User: The target is a type II toxin-antitoxin system RelE/ParE family toxin from Gammaproteobacteria.

Target sequence: MGNQSTTIRITKTFDNTVDSAISHLALYTNEDDVIDRVIALINHFETHVLDNPYIYSRCIELTQLGVASVREFNYDGFRILYEVQKNRDDSLTIEVLLLLLQNQSIQNQLIEHCLLYK

Starting nanobody, numbered sequentially along the chain: QVQLQESGGGLVQAGGSLRLSCKASGIKGIIREWTWYRQAPGKERELVALIEILGAGETVDSVKGRFTISRDNVQNTVYLEMNNLKPEDTAVYYCNAIVGAYGDEYWGQGTQVTVSS

Folding the sequences together gives this model.
Amino acid sequence: MGNQSTTIRITKTFDNTVDSAISHLALYTNEDDVIDRVIALINHFETHVLDNPYIYSRCIELTQLGVASVREFNYDGFRILYEVQKNRDDSLTIEVLLLLLQNQSIQNQLIEHCLLYK
Amino acid sequence: QVQLQESGGGLVQAGGSLRLSCKASGIKGIIREWTWYRQAPGKERELVALIEILGAGETVDSVKGRFTISRDNVQNTVYLEMNNLKPEDTAVYYCNAIVGAYGDEYWGQGTQVTVSS
Repeated sequence: MGNQSTTIRITKTFDNTVDSAISHLALYTNEDDVIDRVIALINHFETHVLDNPYIYSRCIELTQLGVASVREFNYDGFRILYEVQKNRDDSLTIEVLLLLLQNQSIQNQLIEHCLLYK
Repeated sequence: QVQLQESGGGLVQAGGSLRLSCKASGIKGIIREWTWYRQAPGKERELVALIEILGAGETVDSVKGRFTISRDNVQNTVYLEMNNLKPEDTAVYYCNAIVGAYGDEYWGQGTQVTVSS
């Protein structure tokens, strides 16, 4: 009997990085094809992470910056960064943080989407 | 033009079931959030359920266990499975979609659900 209380939360930052990834790739290929790839990525991530939230490795870049709680899913040239939070009742919450392209700098994406002054 | 079209409403006996659908056409981008609302005669529009591009949907307490929201990200379609319907569920049901990170909001025209005792 698996954990029936695993939930996924997304952030506004994740939404922004999805838009950024689509806009960037659409410079080089058909935008509808990019959208289809992102939808496939999201569906594939959801299926696998709900089955086993801890299956994917920790993000090396963030670990080197002192943040060891973030895990990384790699698929089709994309990276999804997420955390797993264990709740008091032993249920799990998966916090989905960023969508990146494989060659993007995590630091620059954090500055652009998370740390920009308003 | 973005259009949201609800379907699946109708008349049903108490205890019965209905499945509402809402399909978005003309979308430029990714639908981030779907919401179902309802409005009974003489009442304010109220939230029923919501679902994001990732994760399971959520329903308000008054319909929890009876209604289930789901989506098909490929078909740009949201569903509301309504079970064990009660006369107080009688309302016009509206779908709502938020598109893109900056929150362009779209509404359907609504579909009538009538639950007879």

Expert: Every structure and binding outcome here is computed, and none is measured.

User: What does Glu52Phe + Gly100Asn do to the nanobody?

Expert: It is predicted to weaken binding. In the starting design, CDR2's Glu52 rests against target Ile10, and CDR3's Gly100 grazes target Asp19. The variant has no reliable modelled placement, so neither mutation can be singled out.

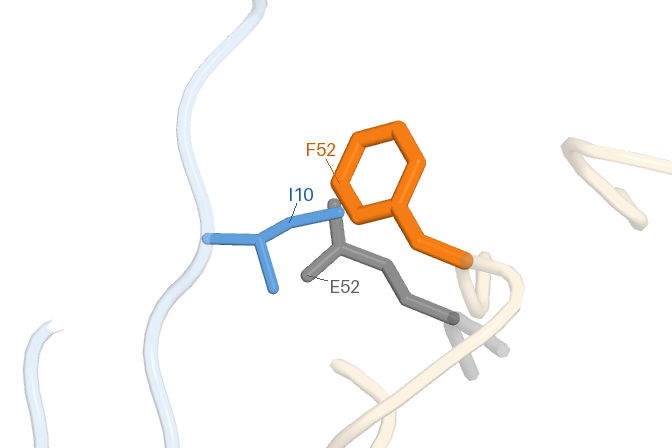
Glu52Phe beside target Ile10, with the old side chain gray, the new one orange and target residues blue. Only one of the repeated predictions is pictured each time, with dashes for its possible hydrogen bonds; the text follows the consensus of the predictions, so the two can differ.

User: And Glu52Gly + Tyr102Asp?

Expert: That ranks far lower than the incumbent, still the starting design. Glycine removes the side chain that meets target Ile10, while aspartate replaces a CDR3 ring lightly touching target Lys12. Lost packing may matter, but the complex is too uncertain to tell.

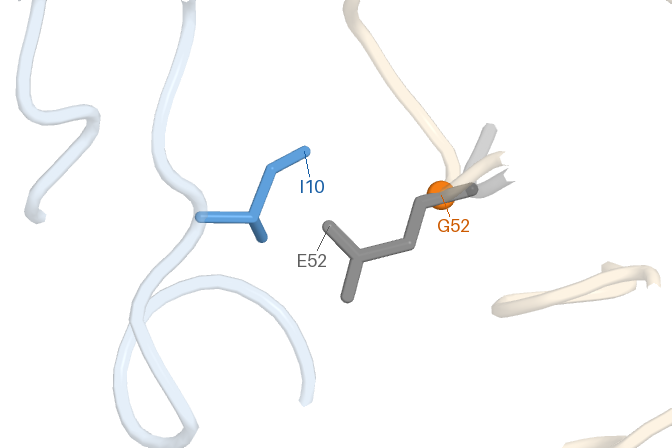
Glu52Gly near target Ile10.

User: How does Gly55Asp + Ala101Met fare?

Expert: It scores below the incumbent. Gly55 in CDR2 hydrogen-bonds through its backbone to target Glu46, and Ala101 in CDR3 does likewise to target Lys12 and Asp19. No dependable arrangement emerges, though an aspartate near Glu46 could be repelled.

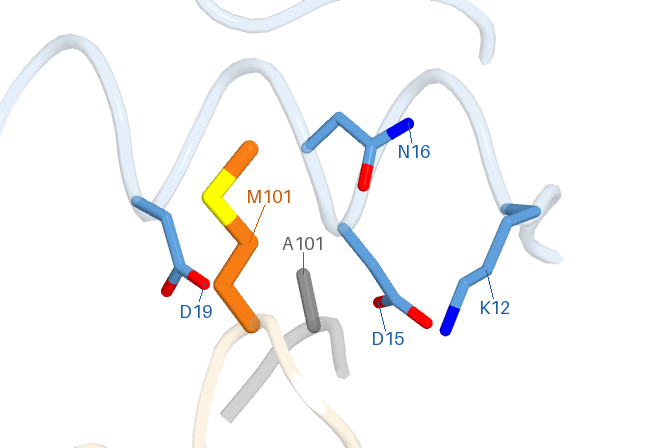
Ala101Met overlaid on the incumbent's complex, near target Lys12, Asp15, Asn16 and Asp19.

User: What about Ile53Val + Ala101Lys?

Expert: Predicted binding is about unchanged, so the incumbent stays. Valine in CDR2 keeps isoleucine's contact with target Ile42. Lys101 holds the backbone bond to target Asp19 but loses target Lys12 and Asn16, while binder Ile30 gains target Ile39. These shifts may offset each other.

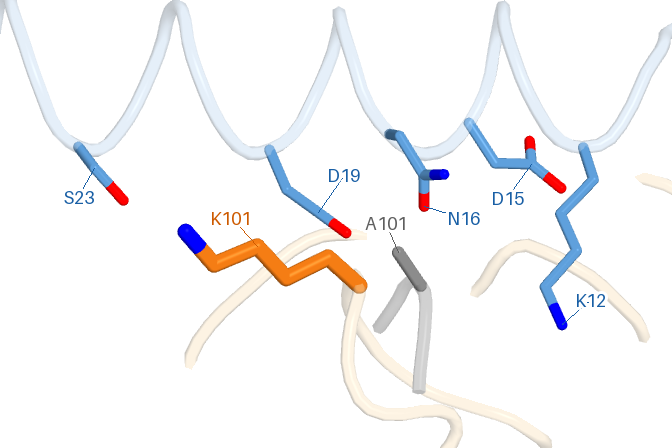
Ala101Lys with target Lys12, Asp15, Asn16, Asp19 and Ser23.

User: Gly29Tyr + Ile30Leu, in CDR1?

Expert: It ranks about level and is not adopted. Tyr29, like glycine, only brushes target Ile35. Leu30 keeps target Ile22 and trades Val38 for Ile39, so this hydrophobic helical patch seems to accept either isomer. Binder Lys28 gains contacts, including a salt bridge to target Asp36, without net benefit.

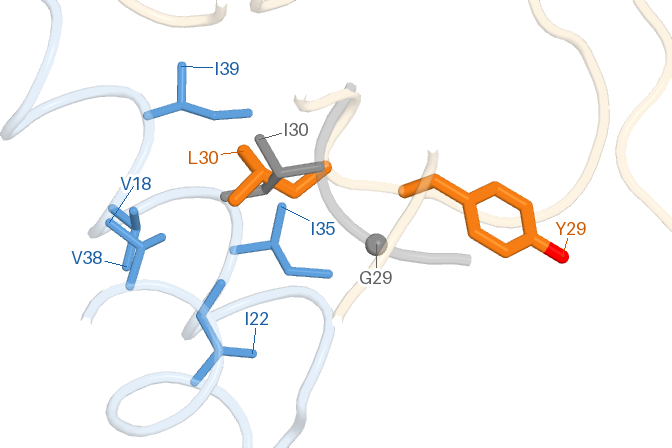
Gly29Tyr + Ile30Leu with target Val18, Ile22, Ile35, Val38 and Ile39.

User: What happens with Gly55Pro + Tyr102Thr?

Expert: It is expected to hurt badly, and the nanobody finds no convincing position. Proline lacks an amide hydrogen and restricts the backbone, which could disrupt Gly55's bond to target Glu46. Threonine also removes the ring near target Lys12.

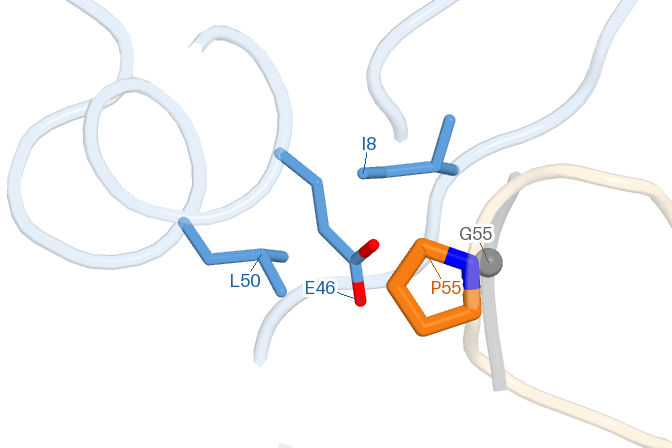
Gly55Pro near target Ile8, Glu46 and Leu50.

User: And Arg32Met + Ala56Gly?

Expert: This scores far above the incumbent and replaces it. Arg32 in CDR1 made salt bridges to target Asp15 and Asp19 and a hydrogen bond to Asp15's backbone. Methionine gives those up but still lies against Asp15 and Val18. In CDR2, Gly56 loses alanine's faint touch on target Glu46. A nonpolar side chain may be easier to bury beside Val18, or glycine may relax the loop; the two effects are not separated.

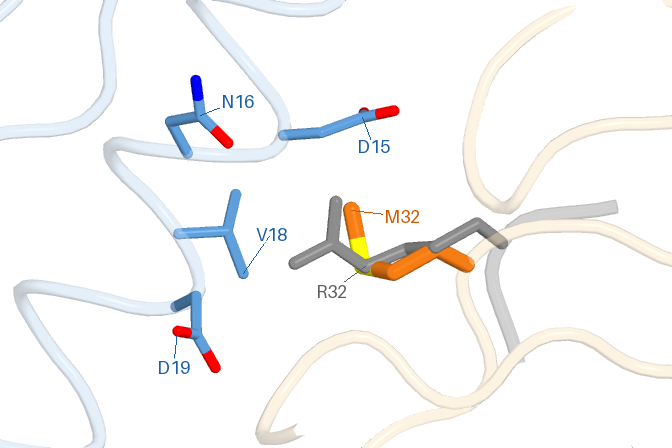
Arg32Met with target Asp15, Asn16, Val18 and Asp19.

User: From there, Gly29Val + Ile53Asn?

Expert: Predicted binding is much weaker, with no trustworthy docking. Gly29 only skims target Ile35, whereas Ile53 sits against target Ile42. Polar asparagine plausibly suits that greasy neighbor less than isoleucine or valine does.

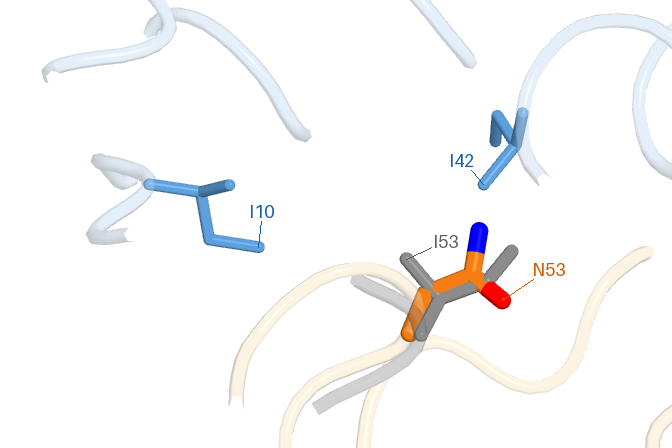
Ile53Asn overlaid on the incumbent's complex, near target Ile10 and Ile42.

User: What does Ile30Met + Ile53Phe give?

Expert: It ranks far lower, and the nanobody docks differently. Ile30 nestled among target Val18, Ile22, Ile35, Val38 and Ile39, but Met30 has no consistent partner. Phe53 leaves target Ile42 and just reaches target Ile55. Both are still hydrophobic, so shape probably matters too.

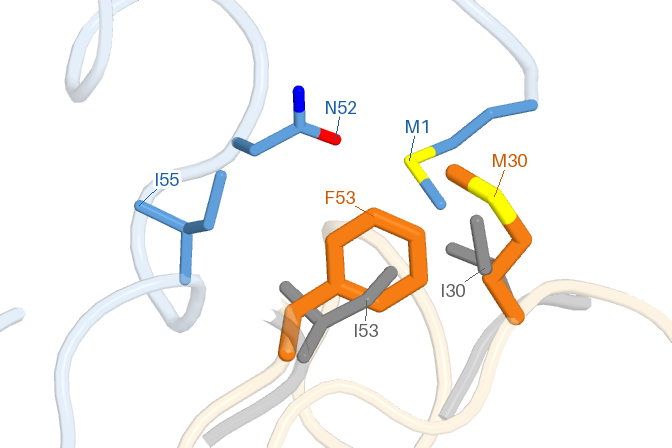
Ile30Met + Ile53Phe, with the two binders superimposed, near target Met1, Asn52 and Ile55.

User: How about Leu54Asn + Ala101Met?

Expert: It is predicted to weaken binding greatly, leaving the complex unresolved. Leu54 in CDR2 fills a pocket of target Ile8, Ile10, Phe14, Ile42, Phe45, Glu46 and Val96. Burying an amide in such mostly nonpolar surroundings is likely costly, although replacing Ala101, bonded to target Asp19, may contribute.

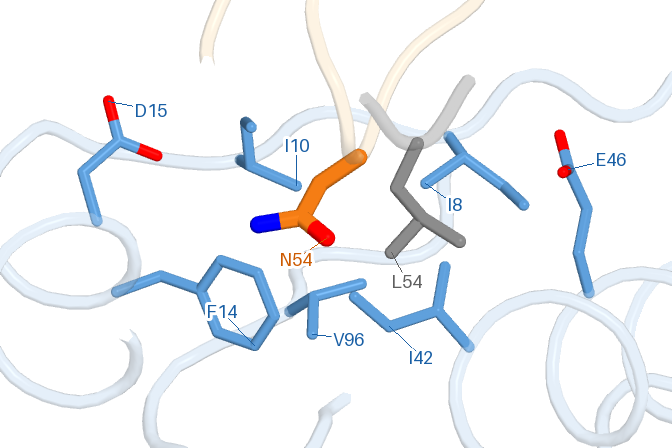
Leu54Asn overlaid on the incumbent's complex, among target Ile8, Ile10, Phe14, Ile42 and Val96.

User: And Ile98Arg + Asp104Glu?

Expert: The pair is expected to help and becomes the incumbent. Neither CDR3 position touches the target consistently, before or after, so the contacts do not explain the gain.

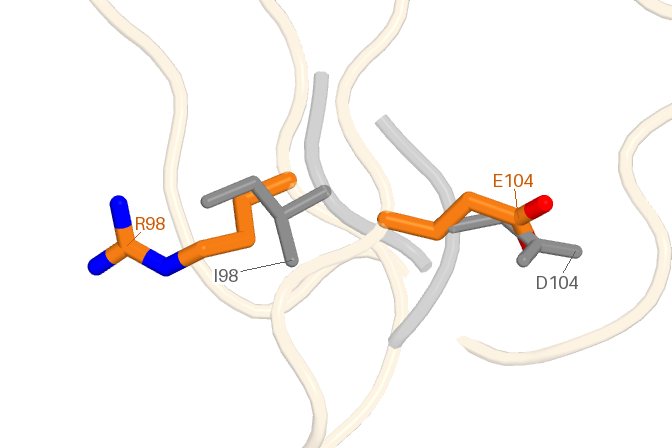
Ile98Arg + Asp104Glu, with no target residue close enough to draw.

User: What about Gly55Arg + Gly100Ile?

Expert: It scores far below the incumbent, with no settled binding mode. Arginine might seem a match for target Glu46, but Gly55 bonds to it through the backbone, and a side chain may not fit. Isoleucine also adds bulk beside target Asp19.

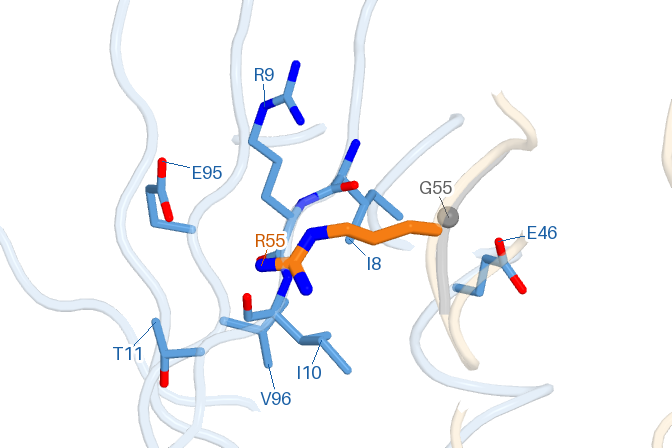
Gly55Arg overlaid on the incumbent's complex, near target Ile8, Ile10, Glu46 and Val96.

User: Met32His + Gly55Lys?

Expert: Predicted binding is far weaker. His32 hydrogen-bonds to target Asp15 and Asp19 but loses methionine's contact with Phe14. Lys55 drops the bond to target Glu46 and only grazes Ile8. Binder Tyr102 gains target Lys12, while Ile30 loses target Val18. The new polar contacts apparently do not repay the losses.

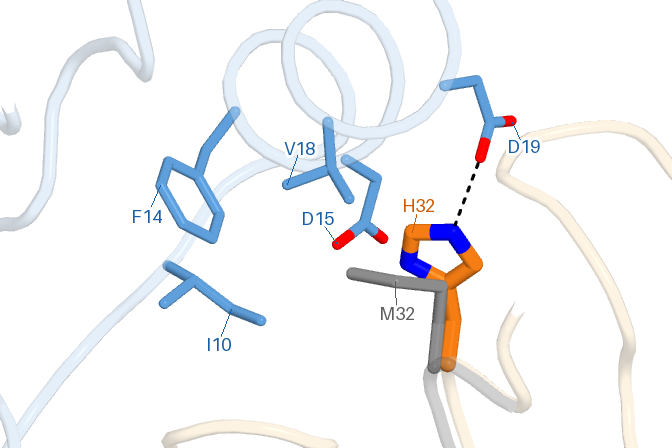
Met32His with target Ile10, Phe14, Asp15, Val18 and Asp19.

User: How does Gly55Glu + Tyr102Phe compare?

Expert: It is expected to hurt considerably. Glu55 gives up target Glu46, instead lying against target Arg9 and Ile10 and bonding to Ile10's backbone. Phe102 brushes target Asp19 just as tyrosine did, so losing the glycine is the likelier cause.

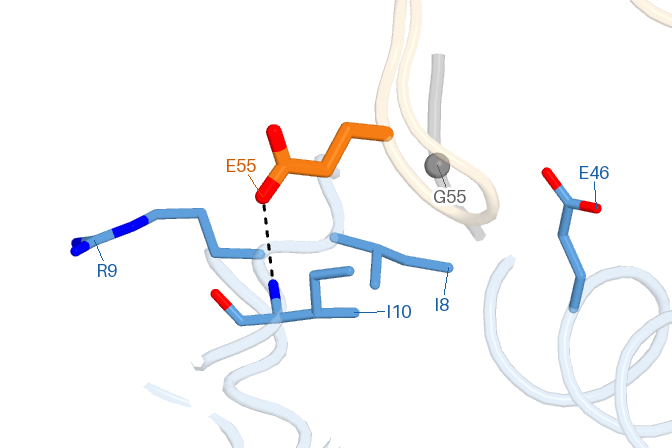
Gly55Glu with target Ile8, Arg9, Ile10 and Glu46.

User: And Glu52Arg + Tyr102Asp?

Expert: It ranks higher and becomes the incumbent. Arg52 keeps the contact with target Ile10, and Asp102 swaps a faint touch on target Asp19 for a salt bridge to Lys12. Binder Ile30 and Leu54 also pick up target Ile35 and Ile8, respectively. Tyr102Asp ranked far lower alongside Glu52Gly in the starting design, so any benefit seems to depend on context, perhaps a long side chain at 52.

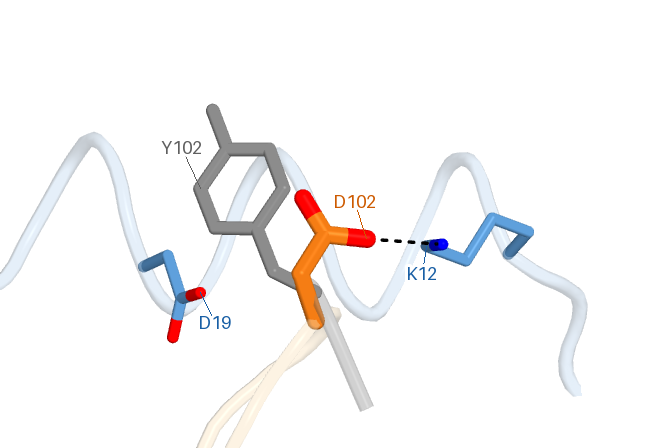
Tyr102Asp with target Lys12 and Asp19.

User: What does Ile30Asp + Gly100Asp do?

Expert: It is predicted to weaken binding sharply, and no credible complex forms. Asp30 would put a charge into the hydrophobic patch around target Ile22 and Val38, and Asp100 would sit near the like-charged target Asp19. Either could be responsible.

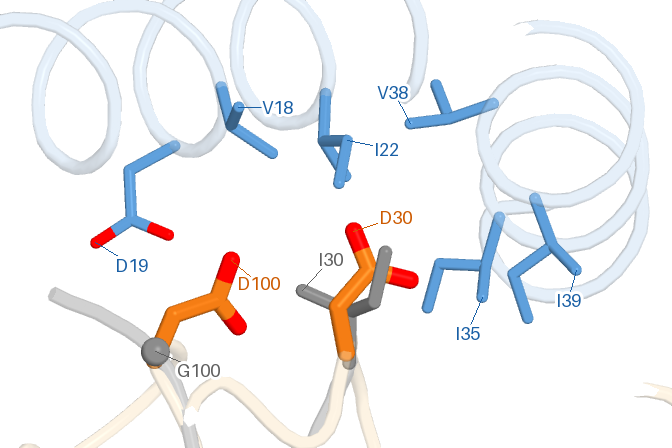
Ile30Asp + Gly100Asp overlaid on the incumbent's complex, near target Val18, Asp19, Ile22, Ile35, Val38 and Ile39.

User: Which design comes out best overall?

Expert: The one carrying Arg32Met + Glu52Arg + Ala56Gly + Ile98Arg + Tyr102Asp + Asp104Glu. It ranks far above the start, with a confidently modelled interface.

Its sequence: QVQLQESGGGLVQAGGSLRLSCKASGIKGIIMEWTWYRQAPGKERELVALIRILGGGETVDSVKGRFTISRDNVQNTVYLEMNNLKPEDTAVYYCNARVGADGEEYWGQGTQVTVSS

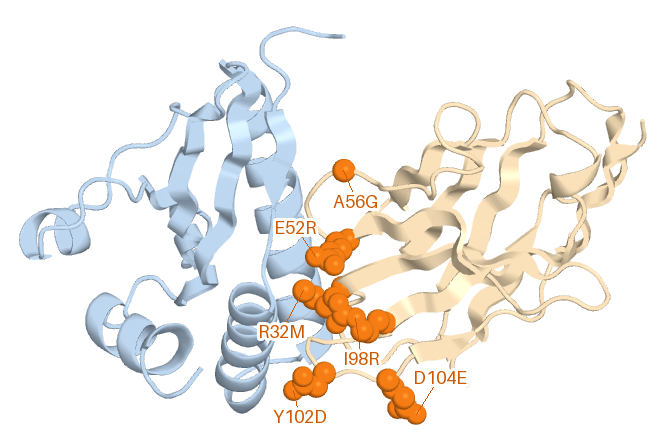
The whole final complex, with the target pale blue, the binder pale orange and side chains that differ from the start as orange spheres.

User: What does this target want from a binder?

Expert: The predictions favor a branched, aliphatic core: Leu54 in the pocket around target Phe14 and Phe45, isoleucine or valine at 53 against target Ile42, and isoleucine or leucine at 30 on the patch around target Ile22. Met32 beside target Val18 and Gly56 bring the largest gain, as a pair.

Around that core, they favor complementary polar groups. In the final model, binder Arg98 pairs with target Asp15, and Asp102 with target Lys12. Framework Arg71 and Asn73 meet target Glu46 and Asn43, while the backbones of binder Gly55 and Ala101 bond to target Glu46 and Asp19. Arg52 supplies a long side chain over target Ile10.

They disfavor polar residues at binder positions 30, 53 and 54, methionine at 30 combined with phenylalanine at 53, and replacing Gly55 or Gly100. Because mutations always come in pairs, each single-position preference is an inference, with the repeated losses at Gly55 giving the most consistent warning.